The target is a bacterial DUF6917 domain-containing protein.

Target sequence: MNPQEDGDKLTVTGRLVKILVHRREDRGMSVDEWASRCVRSGEVHELVTTDQHDTTTGARVDRVGFLGFVEISEAGVVDRGDPVVIDGKRVGSVLGFDSCHFPNHYNILIAVDATVTGRELGLTPDMKVSIGPQP

Starting minibinder sequence: SRERLEAILSQQFEDAMELIRNRAASGRALWRFIRNYARIVRRKFPRNRRLRRQIRRLRRAVRRA

Folding the sequences together gives this model.
């Protein structure tokens, strides 16, 4: 692997395998210290929207809308700030991660202006999820 | 807790090595990840020799890939 010749970051992709429909006002998640995480093909992670944008380590995240679970197809690195696109439509950008379900999966926190759920976005299983640079 | 964070760091080390072996991430993205990994280790686990060796192994693996 030649870092200078690999160019810019490759996009992580996956597909939705479960849609979530609820929101919480008092969820109690916390933003992990990780600004980047490696994800491998076949891993299943949870997508969660929040309108709380504080990235200070341990910042409490209470207002959330749950989108669903993504199964990773094309592996890679997910970075804070990465655009999140589902079914060709931009949802928001990666805020960070919450590890409350470690080692089973992570919550990928998505910064949005107003929380949304998978139902409100009309998400369905098998929709494509892309995280990272967009063409 | 520190034990949980150490377990997360160990899992991320293995995940990163897997990405490197399979050429599943760009070098630029891997170097960014390693920089963040090293920052966390130096700040939270400055005297942990195993985690410091993991930083060196990651750097070596990316350079050789």
């Amino acid at each position: 692997m030649n870092p200078q010749e690999d160019g810019d970051k490759l996009t992580v992709t996956g597909r939705l395998v479960k849609i979530l429909v609820h929101r919480r006002e008092d969820r109690g998640m916390s933003v992990d210290e990780w600004a980047s995480r490696c994800v491998r093909s076949g891993e299943v992670h949870e997508l969660v929207t929040t309108d709380q944008h504080d990235t200070t380590t341990g910042a409490r995240v209470d207002r959330v809308g749950f989108l669903g679970f993504v199964e990773i197809s094309e592996a890679g690195v997910v970075d804070r700030g990465d655009p999140v696109v589902i079914d060709g439509k931009r949802v928001g950008s990666v805020l960070g991660f919450d590890s409350c379900h470690f080692p089973n999966h992570y919550n990928i926190l998505i910064a949005v202006d107003a929380t949304v759920t998978g139902r409100e976005l009309g998400l369905t299983p098998d929709m494509k999820v892309s995280i990272g640079p967009q063409p | 807790s520190r034990e949980r964070l150490e377990a997360i760091l160990s899992q991320q080390f293995e995940d990163a090595m897997e990405l490197i072996r399979n050429r599943a991430a760009s070098g630029r993205a891997l170097w960014r990840f390693i920089r963040n990994y090293a920052r966390i280790v130096r700040r939270k686990f400055p005297r942990n020799r195993r985690l410091r060796r993991q930083i060196r192994r990651l750097r070596r693996a990316v350079r050789r890939a």

All structures and binding outcomes here are computer predictions, not measurements.

## Variant 1: Ile8→Leu + Leu19→Lys

In the binder's first helix, Ile8 rests against target Trp34 and Phe102, and Leu19 against target Cys38, Ala75 and Gly76. Relative to the starting design, the pair is computed to be strongly unfavorable. No reliable bound arrangement emerges. Placing a charged lysine on a largely nonpolar patch is a plausible cause, though either edit could contribute.

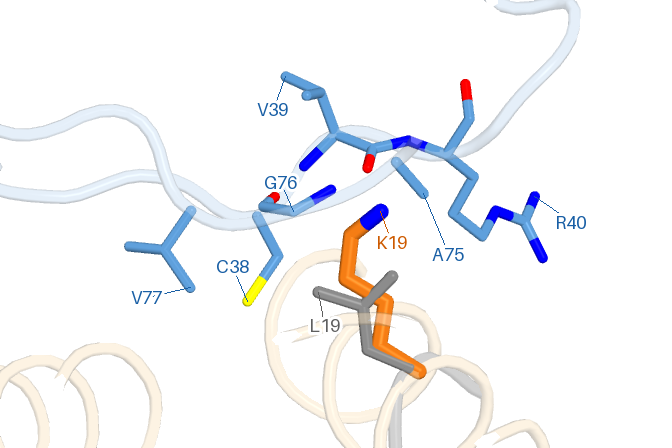
Leu19→Lys laid onto the earlier pose near target Cys38, Ala75 and Gly76, with the old side chain gray, the new one orange and target residues blue. These views use one predicted model apiece and draw its polar contacts as dashes; the text follows the consensus of the predictions, so the two can differ.

## Variant 2: Arg4→Lys + Gln11→Val

Also in the first helix, Arg4 hydrogen-bonds to the backbone of target Ser99 and touches Cys100, while Gln11 meets target Phe102 and hydrogen-bonds to Tyr106. Predicted binding is essentially unchanged, so the starting design stays. Lys4 keeps the backbone bond and both new residues contact Phe102, suggesting that the bond to Tyr106 is dispensable or its loss is offset.

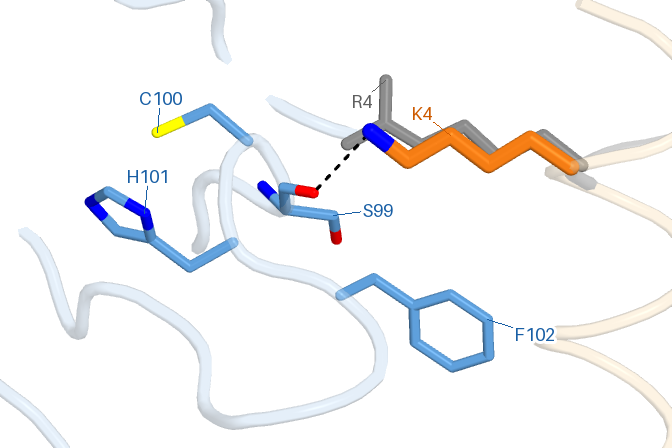
Arg4→Lys beside target Ser99, Cys100 and Phe102.

## Variant 3: Ala16→Leu + Val62→Tyr

Ala16 in the first helix only grazes target Cys38, and Val62 in the third has no lasting target contact. The calculation strongly disfavors this variant, which cannot be placed reliably on the target. Either larger side chain might crowd its surroundings, but there are no contacts to confirm this.

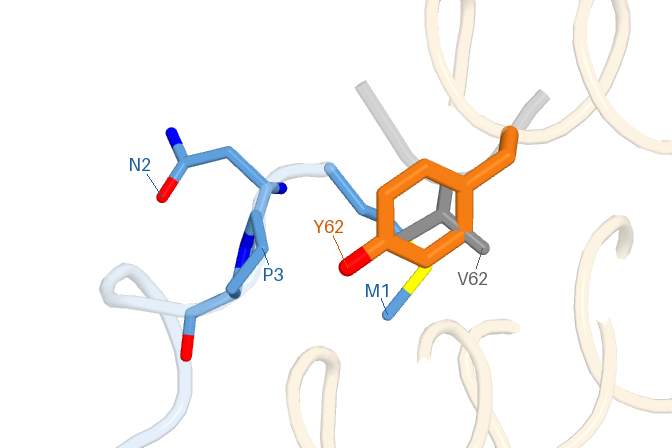
Val62→Tyr with target Met1, Asn2 and Pro3.

## Variant 4: Arg28→Pro + Ala65→Met

Arg28, early in the second helix, forms a salt bridge with target Asp8, while the binder's terminal Ala65 makes no regular contact. The pair is computed to be favorable, and both edits enter the best design so far.

Pro28 lies against target Glu5, Asp6 and Gly7. Binder Trp31 now reaches target Gln4 and Glu5, and binder Arg32 trades its salt bridge with target Asp79 for a hydrogen bond to the Glu5 backbone. Proline is often well suited to the start of a helix, and its compact ring may let this target segment settle closer, although its effect is not separated from that of Met65.

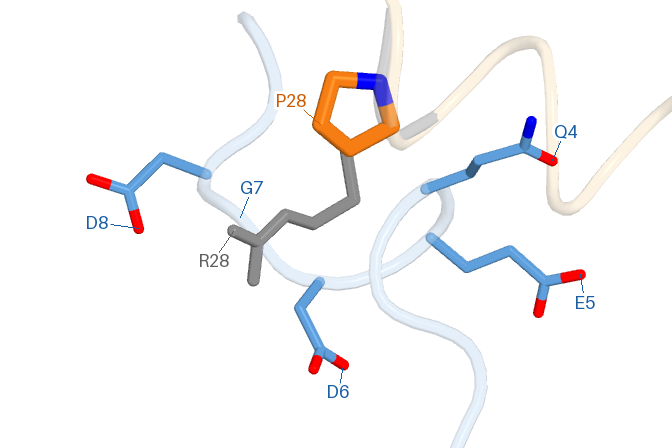
Arg28→Pro alongside target residues Gln4 through Asp8.

## Variant 5: Ala16→Ile + Arg32→Leu

Binder Ala16 sits at the fringe of target Cys38, and binder Arg32 touches target Glu5 and bonds to its backbone. Against the best design so far, the edits are heavily disfavored by the calculation. No dependable complex is predicted. Leucine cannot supply arginine's hydrogen bond, and isoleucine may be too bulky at position 16.

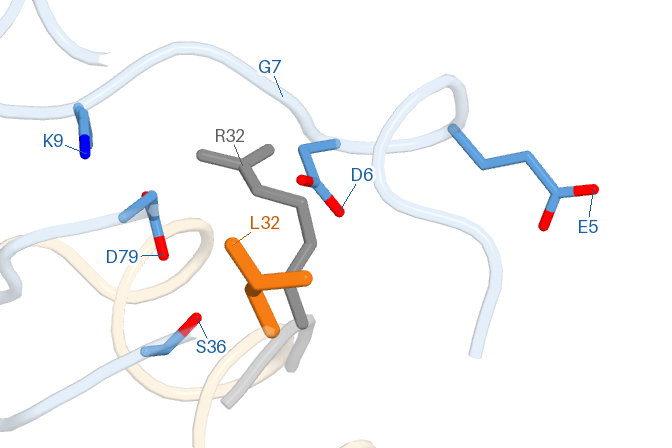
Arg32→Leu near target Glu5, Asp6 and Asp79.

## Variant 6: Arg4→Gln + Pro28→Arg

Binder Arg4 bonds to the backbone of target Ser99, and Pro28 lies along target Glu5 to Gly7. This combination is computed to be unfavorable. Gln4 touches target Phe102 but lacks the backbone bond, and Arg28 only brushes target Gln4. Binder Trp31 and Arg32 lose the interactions they gained in variant 4. That reversal supports an organizing role for proline, though Gln4 may share the cost.

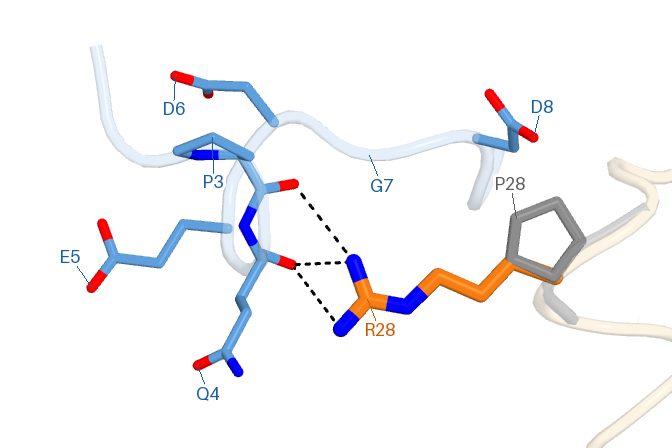
Pro28→Arg alongside target residues Pro3 through Asp8.

## Variant 7: Leu30→Val + Arg32→Glu

In the second helix, Leu30 skims target Val77 and Arg32 engages target Glu5. The calculation disfavors the pair by a wide margin. Neither new residue keeps a stable target contact, and binder Ser26 and Pro28 lose interactions too. Glutamate is probably repelled by the target's acidic Glu5, Asp6 and Asp79, while valine may weaken the helix.

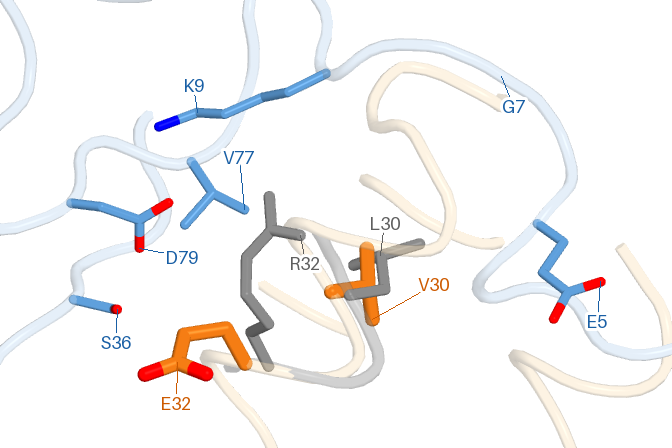
Arg32→Glu and Leu30→Val with target Glu5, Val77 and Asp79.

## Variant 8: Ile8→Leu + Ile40→Arg

Binder Ile8 contacts target Trp34 and Phe102, while Ile40 in the second helix contacts target Glu33 and Trp34. The variant is computed to be unfavorable. Leu8 meets target Ser99 and Phe102 but leaves Trp34, and Arg40 retains only Trp34, forming no salt bridge with Glu33. Isoleucine's shape may fit better at one or both sites.

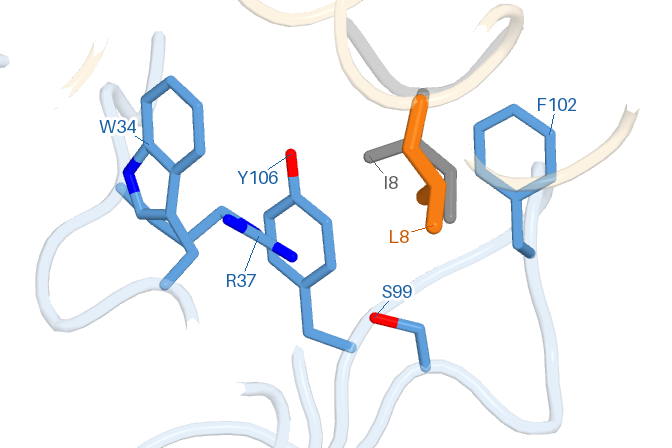
Ile8→Leu among target Trp34, Ser99 and Phe102.

## Variant 9: Arg32→Ala + Ile40→Pro

Binder Arg32 bonds to the backbone of target Glu5, and Ile40 leans on target Glu33 and Trp34. These edits are disfavored by the calculation. Ala32 touches target Met1, and Pro40 keeps only Glu33. Despite new contacts elsewhere, binder Gln11 and Gln12 lose their hydrogen bonds to the target. Unlike position 28, position 40 lies well inside the helix, where proline probably disrupts the backbone.

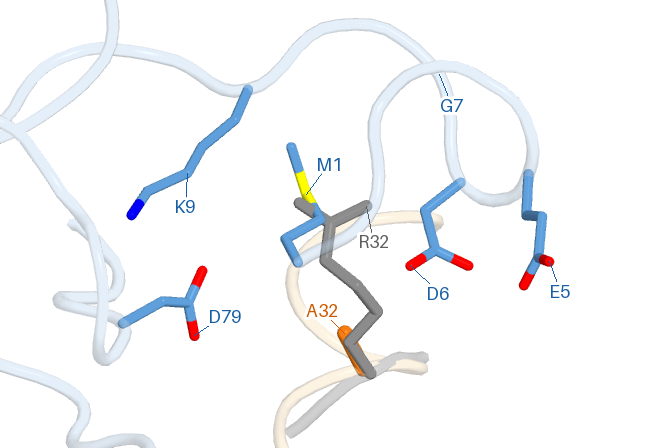
Arg32→Ala near target Met1, Glu5 and Asp79.

## Variant 10: Asp15→Gln

Asp15 in the first helix forms a salt bridge with target Arg40 but also sits near the like charge of target Glu43. The edit is computed to be neutral and is not kept. Gln15 still touches Arg40 and now hydrogen-bonds to Glu43, while binder Glu18 gains a salt bridge to Arg40. Lost contacts at binder Gln11 and Arg43 may cancel these gains.

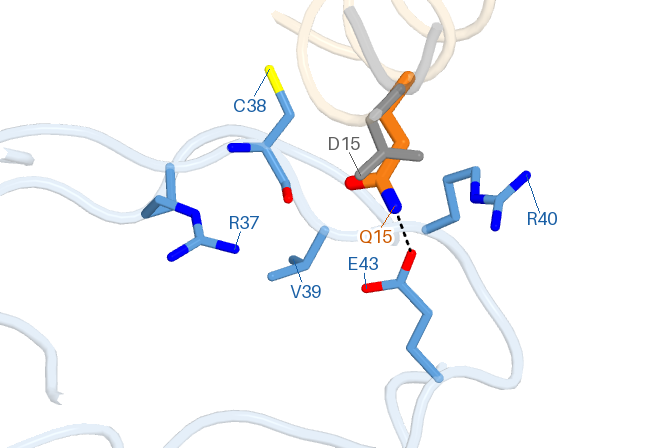
Asp15→Gln beside target Arg40 and Glu43.

## Variant 11: Arg32→Lys

Binder Arg32, with its hydrogen bond to the target Glu5 backbone, is now edited alone. Lysine is computed to be highly unfavorable. It pairs with target Asp79 instead, and binder Leu9, Gln12 and Pro28 lose interactions with target Trp34, Cys38 and Glu5, respectively. Positive charge alone is apparently insufficient here, and arginine's reach or flat, hydrogen-bonding end may matter more.

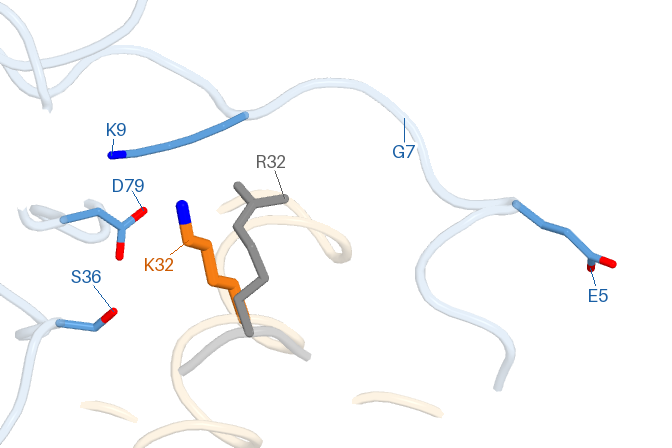
Arg32→Lys with target Glu5 and Asp79.

## Variant 12: Ala24→Gln + Arg32→Tyr

Ala24, in the loop between the first two helices, lightly contacts target Leu10, Ala75 and Gly76, and Arg32 again starts at target Glu5. The calculation favors this variant, which becomes the best design so far.

Gln24 rests against Ala75, while Tyr32 spreads across target Met1, Asp6, Ser36 and Asp79. Binder Ala29 also reaches Met1 and binder Arg35 forms a salt bridge with Asp6, although binder Pro28 and Trp31 give up some contacts. A broad ring with a polar tip plausibly suits this mixed surface, but Gln24 may share the credit.

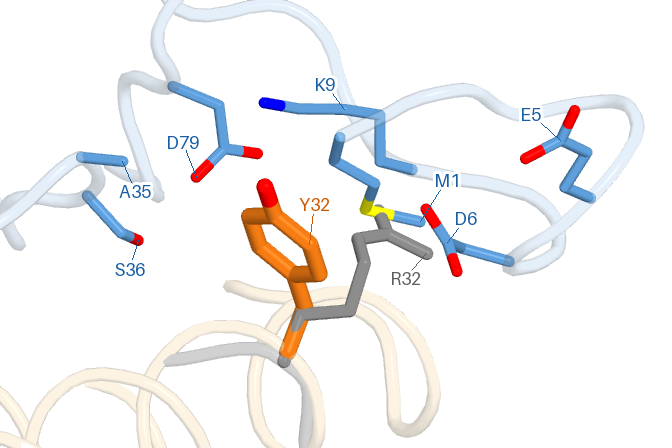
Arg32→Tyr among target Met1, Asp6, Ser36 and Asp79.

## Variant 13: Ala29→Lys

Ala29 in the second helix nestles against target Met1, Lys9 and Val77. The calculation shows no real preference, so alanine stays. Lys29 contacts target Leu10 and Val77, bonds to the Val77 backbone and forms salt bridges with target Asp79 and Asp82. The cost of stripping water from these charges, along with lost contacts at binder Ser26 and Pro28, may offset the benefit.

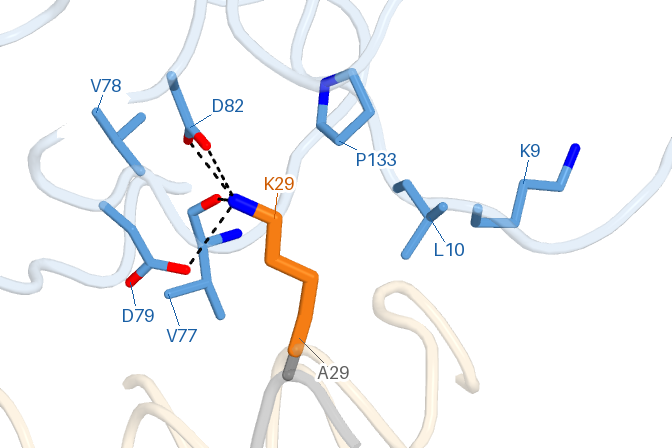
Ala29→Lys near target Leu10, Val77, Asp79 and Asp82.

## Variant 14: Ala7→Trp + Ala29→Leu

Ala7 in the first helix touches target Phe102, and Ala29 touches target Met1, Lys9 and Val77. Together the edits are computed to be very unfavorable, with no trustworthy placement on the target. Since position 29 accepts lysine, crowding by tryptophan is a reasonable suspicion, though branched leucine may not fit where flexible lysine does.

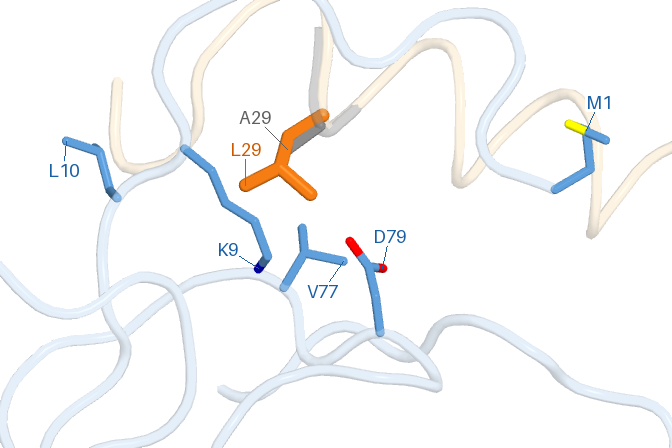
Ala29→Leu with target Met1, Lys9 and Val77.

## Variant 15: Asp15→Ala

Binder Asp15 still pairs with target Arg40 while lying close to target Glu43. Alanine is favored by the calculation and is carried into the best design so far.

Ala15 keeps contact with Arg40, and binder Arg4, Ile8 and Gln12 gain contacts with target Phe102, Tyr106 and Cys38, respectively. Relief of repulsion from Glu43 probably helps, but glutamine also removes the charge and brings no gain in the earlier design. Alanine's small size and strong preference for helices may make the difference.

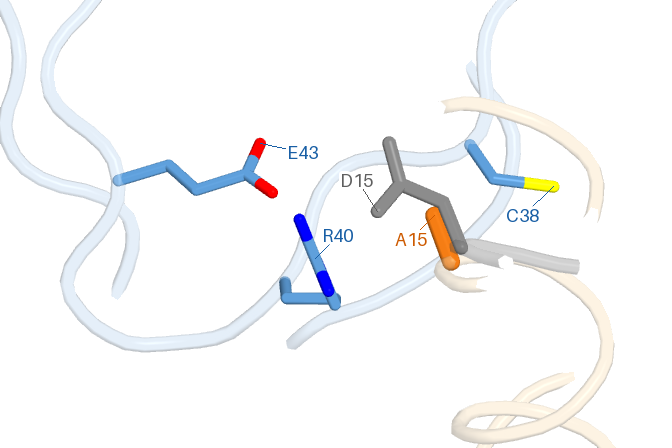
Asp15→Ala beside target Cys38, Arg40 and Glu43.

## Variant 16: Gln11→Asp + Ser26→Thr

Binder Gln11 contacts target Phe102 and Tyr106, and Ser26 in the loop hydrogen-bonds to the backbone of target Asp8. The pair is computed to make little difference, and neither edit is kept. Thr26 preserves that bond and touches target Asp8 to Leu10. Asp11 keeps Phe102 but loses Tyr106, and it gains a salt bridge to target Arg40 as binder Glu18 loses one, perhaps an even exchange.

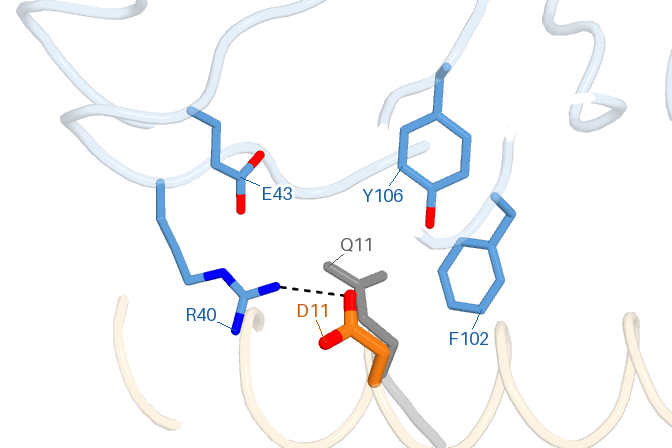
Gln11→Asp near target Arg40, Phe102 and Tyr106.

## Variant 17: Ala16→Gly

Binder Ala16 makes only glancing contact with target Cys38. Predicted binding stays about level, and alanine is retained. Gly16 has the same marginal contact, suggesting that the methyl group contributes little.

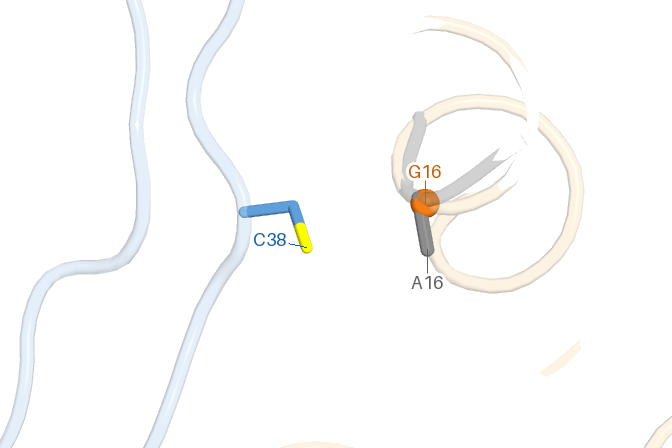
Ala16→Gly next to target Cys38.

## Variant 18: Ala16→Val + Arg43→Val

Binder Ala16 just reaches target Cys38, and Arg43 in the second helix forms a salt bridge with target Glu33. The variant is sharply disfavored by the calculation. Val16 contacts Cys38 more fully, while Val43 loses the salt bridge. Every larger residue tried at position 16 accompanies a steep predicted loss, which suggests limited room, although each comes with a second edit.

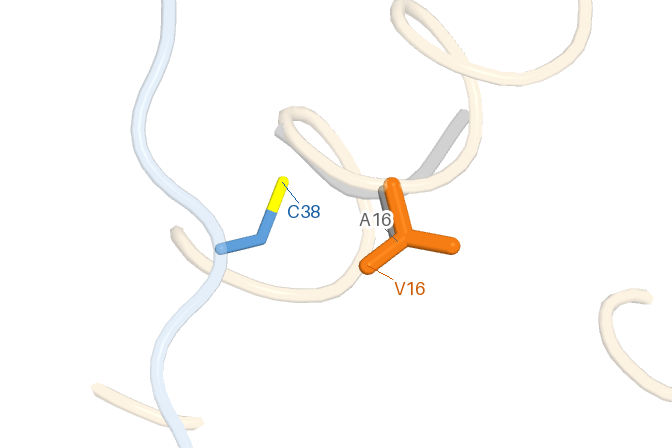
Ala16→Val next to target Cys38.

## What the predictions favor

The overall best is variant 15, carrying Asp15→Ala + Ala24→Gln + Arg28→Pro + Arg32→Tyr + Ala65→Met. It is computed to be far more favorable than the start, and its interface is predicted with confidence.

Final sequence: SRERLEAILSQQFEAAMELIRNRQASGPALWYFIRNYARIVRRKFPRNRRLRRQIRRLRRAVRRM

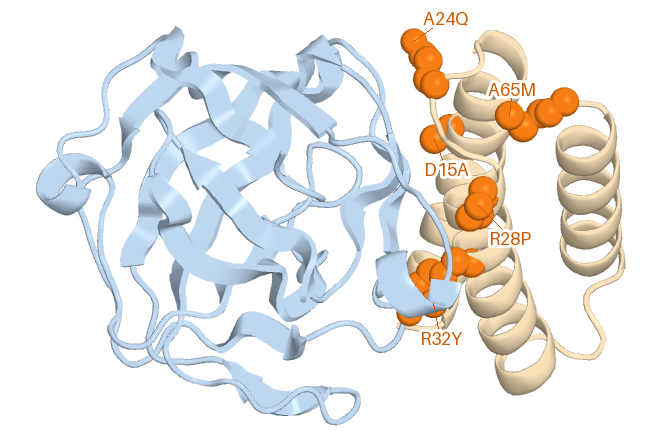
The final complex, with the target pale blue, the binder pale orange and side chains that differ from the start as orange spheres.

The predictions favor a largely nonpolar binder face. Ala7, Ile8, Leu9, Phe33, Tyr37 and Ile40 together cover target Trp34 and Phe102, while Leu19 meets target Cys38 and Gly76. Binder Arg4, Gln12 and Ser26 hydrogen-bond to the target backbone at Ser99, Cys38 and Asp8, respectively. Complementary charges complete the interface, with binder Glu18 facing target Arg40 and binder Arg39 and Arg43 facing target Glu33. Several of these positions are never edited, so their roles rest on modelled contacts alone.

The clearest preference is for small, uncharged alanine at binder position 15. Paired edits also support proline at 28 and tyrosine at 32, both against the target's N-terminal segment, with glutamine at 24. Met65 has no evident interface role.

The predictions argue against lysine at 32 and, less certainly because the edits are paired, against glutamate, leucine or alanine there. With the same caution, they favor keeping positions 7 and 16 small, avoiding charge at 19 and retaining isoleucine at 8 and 40.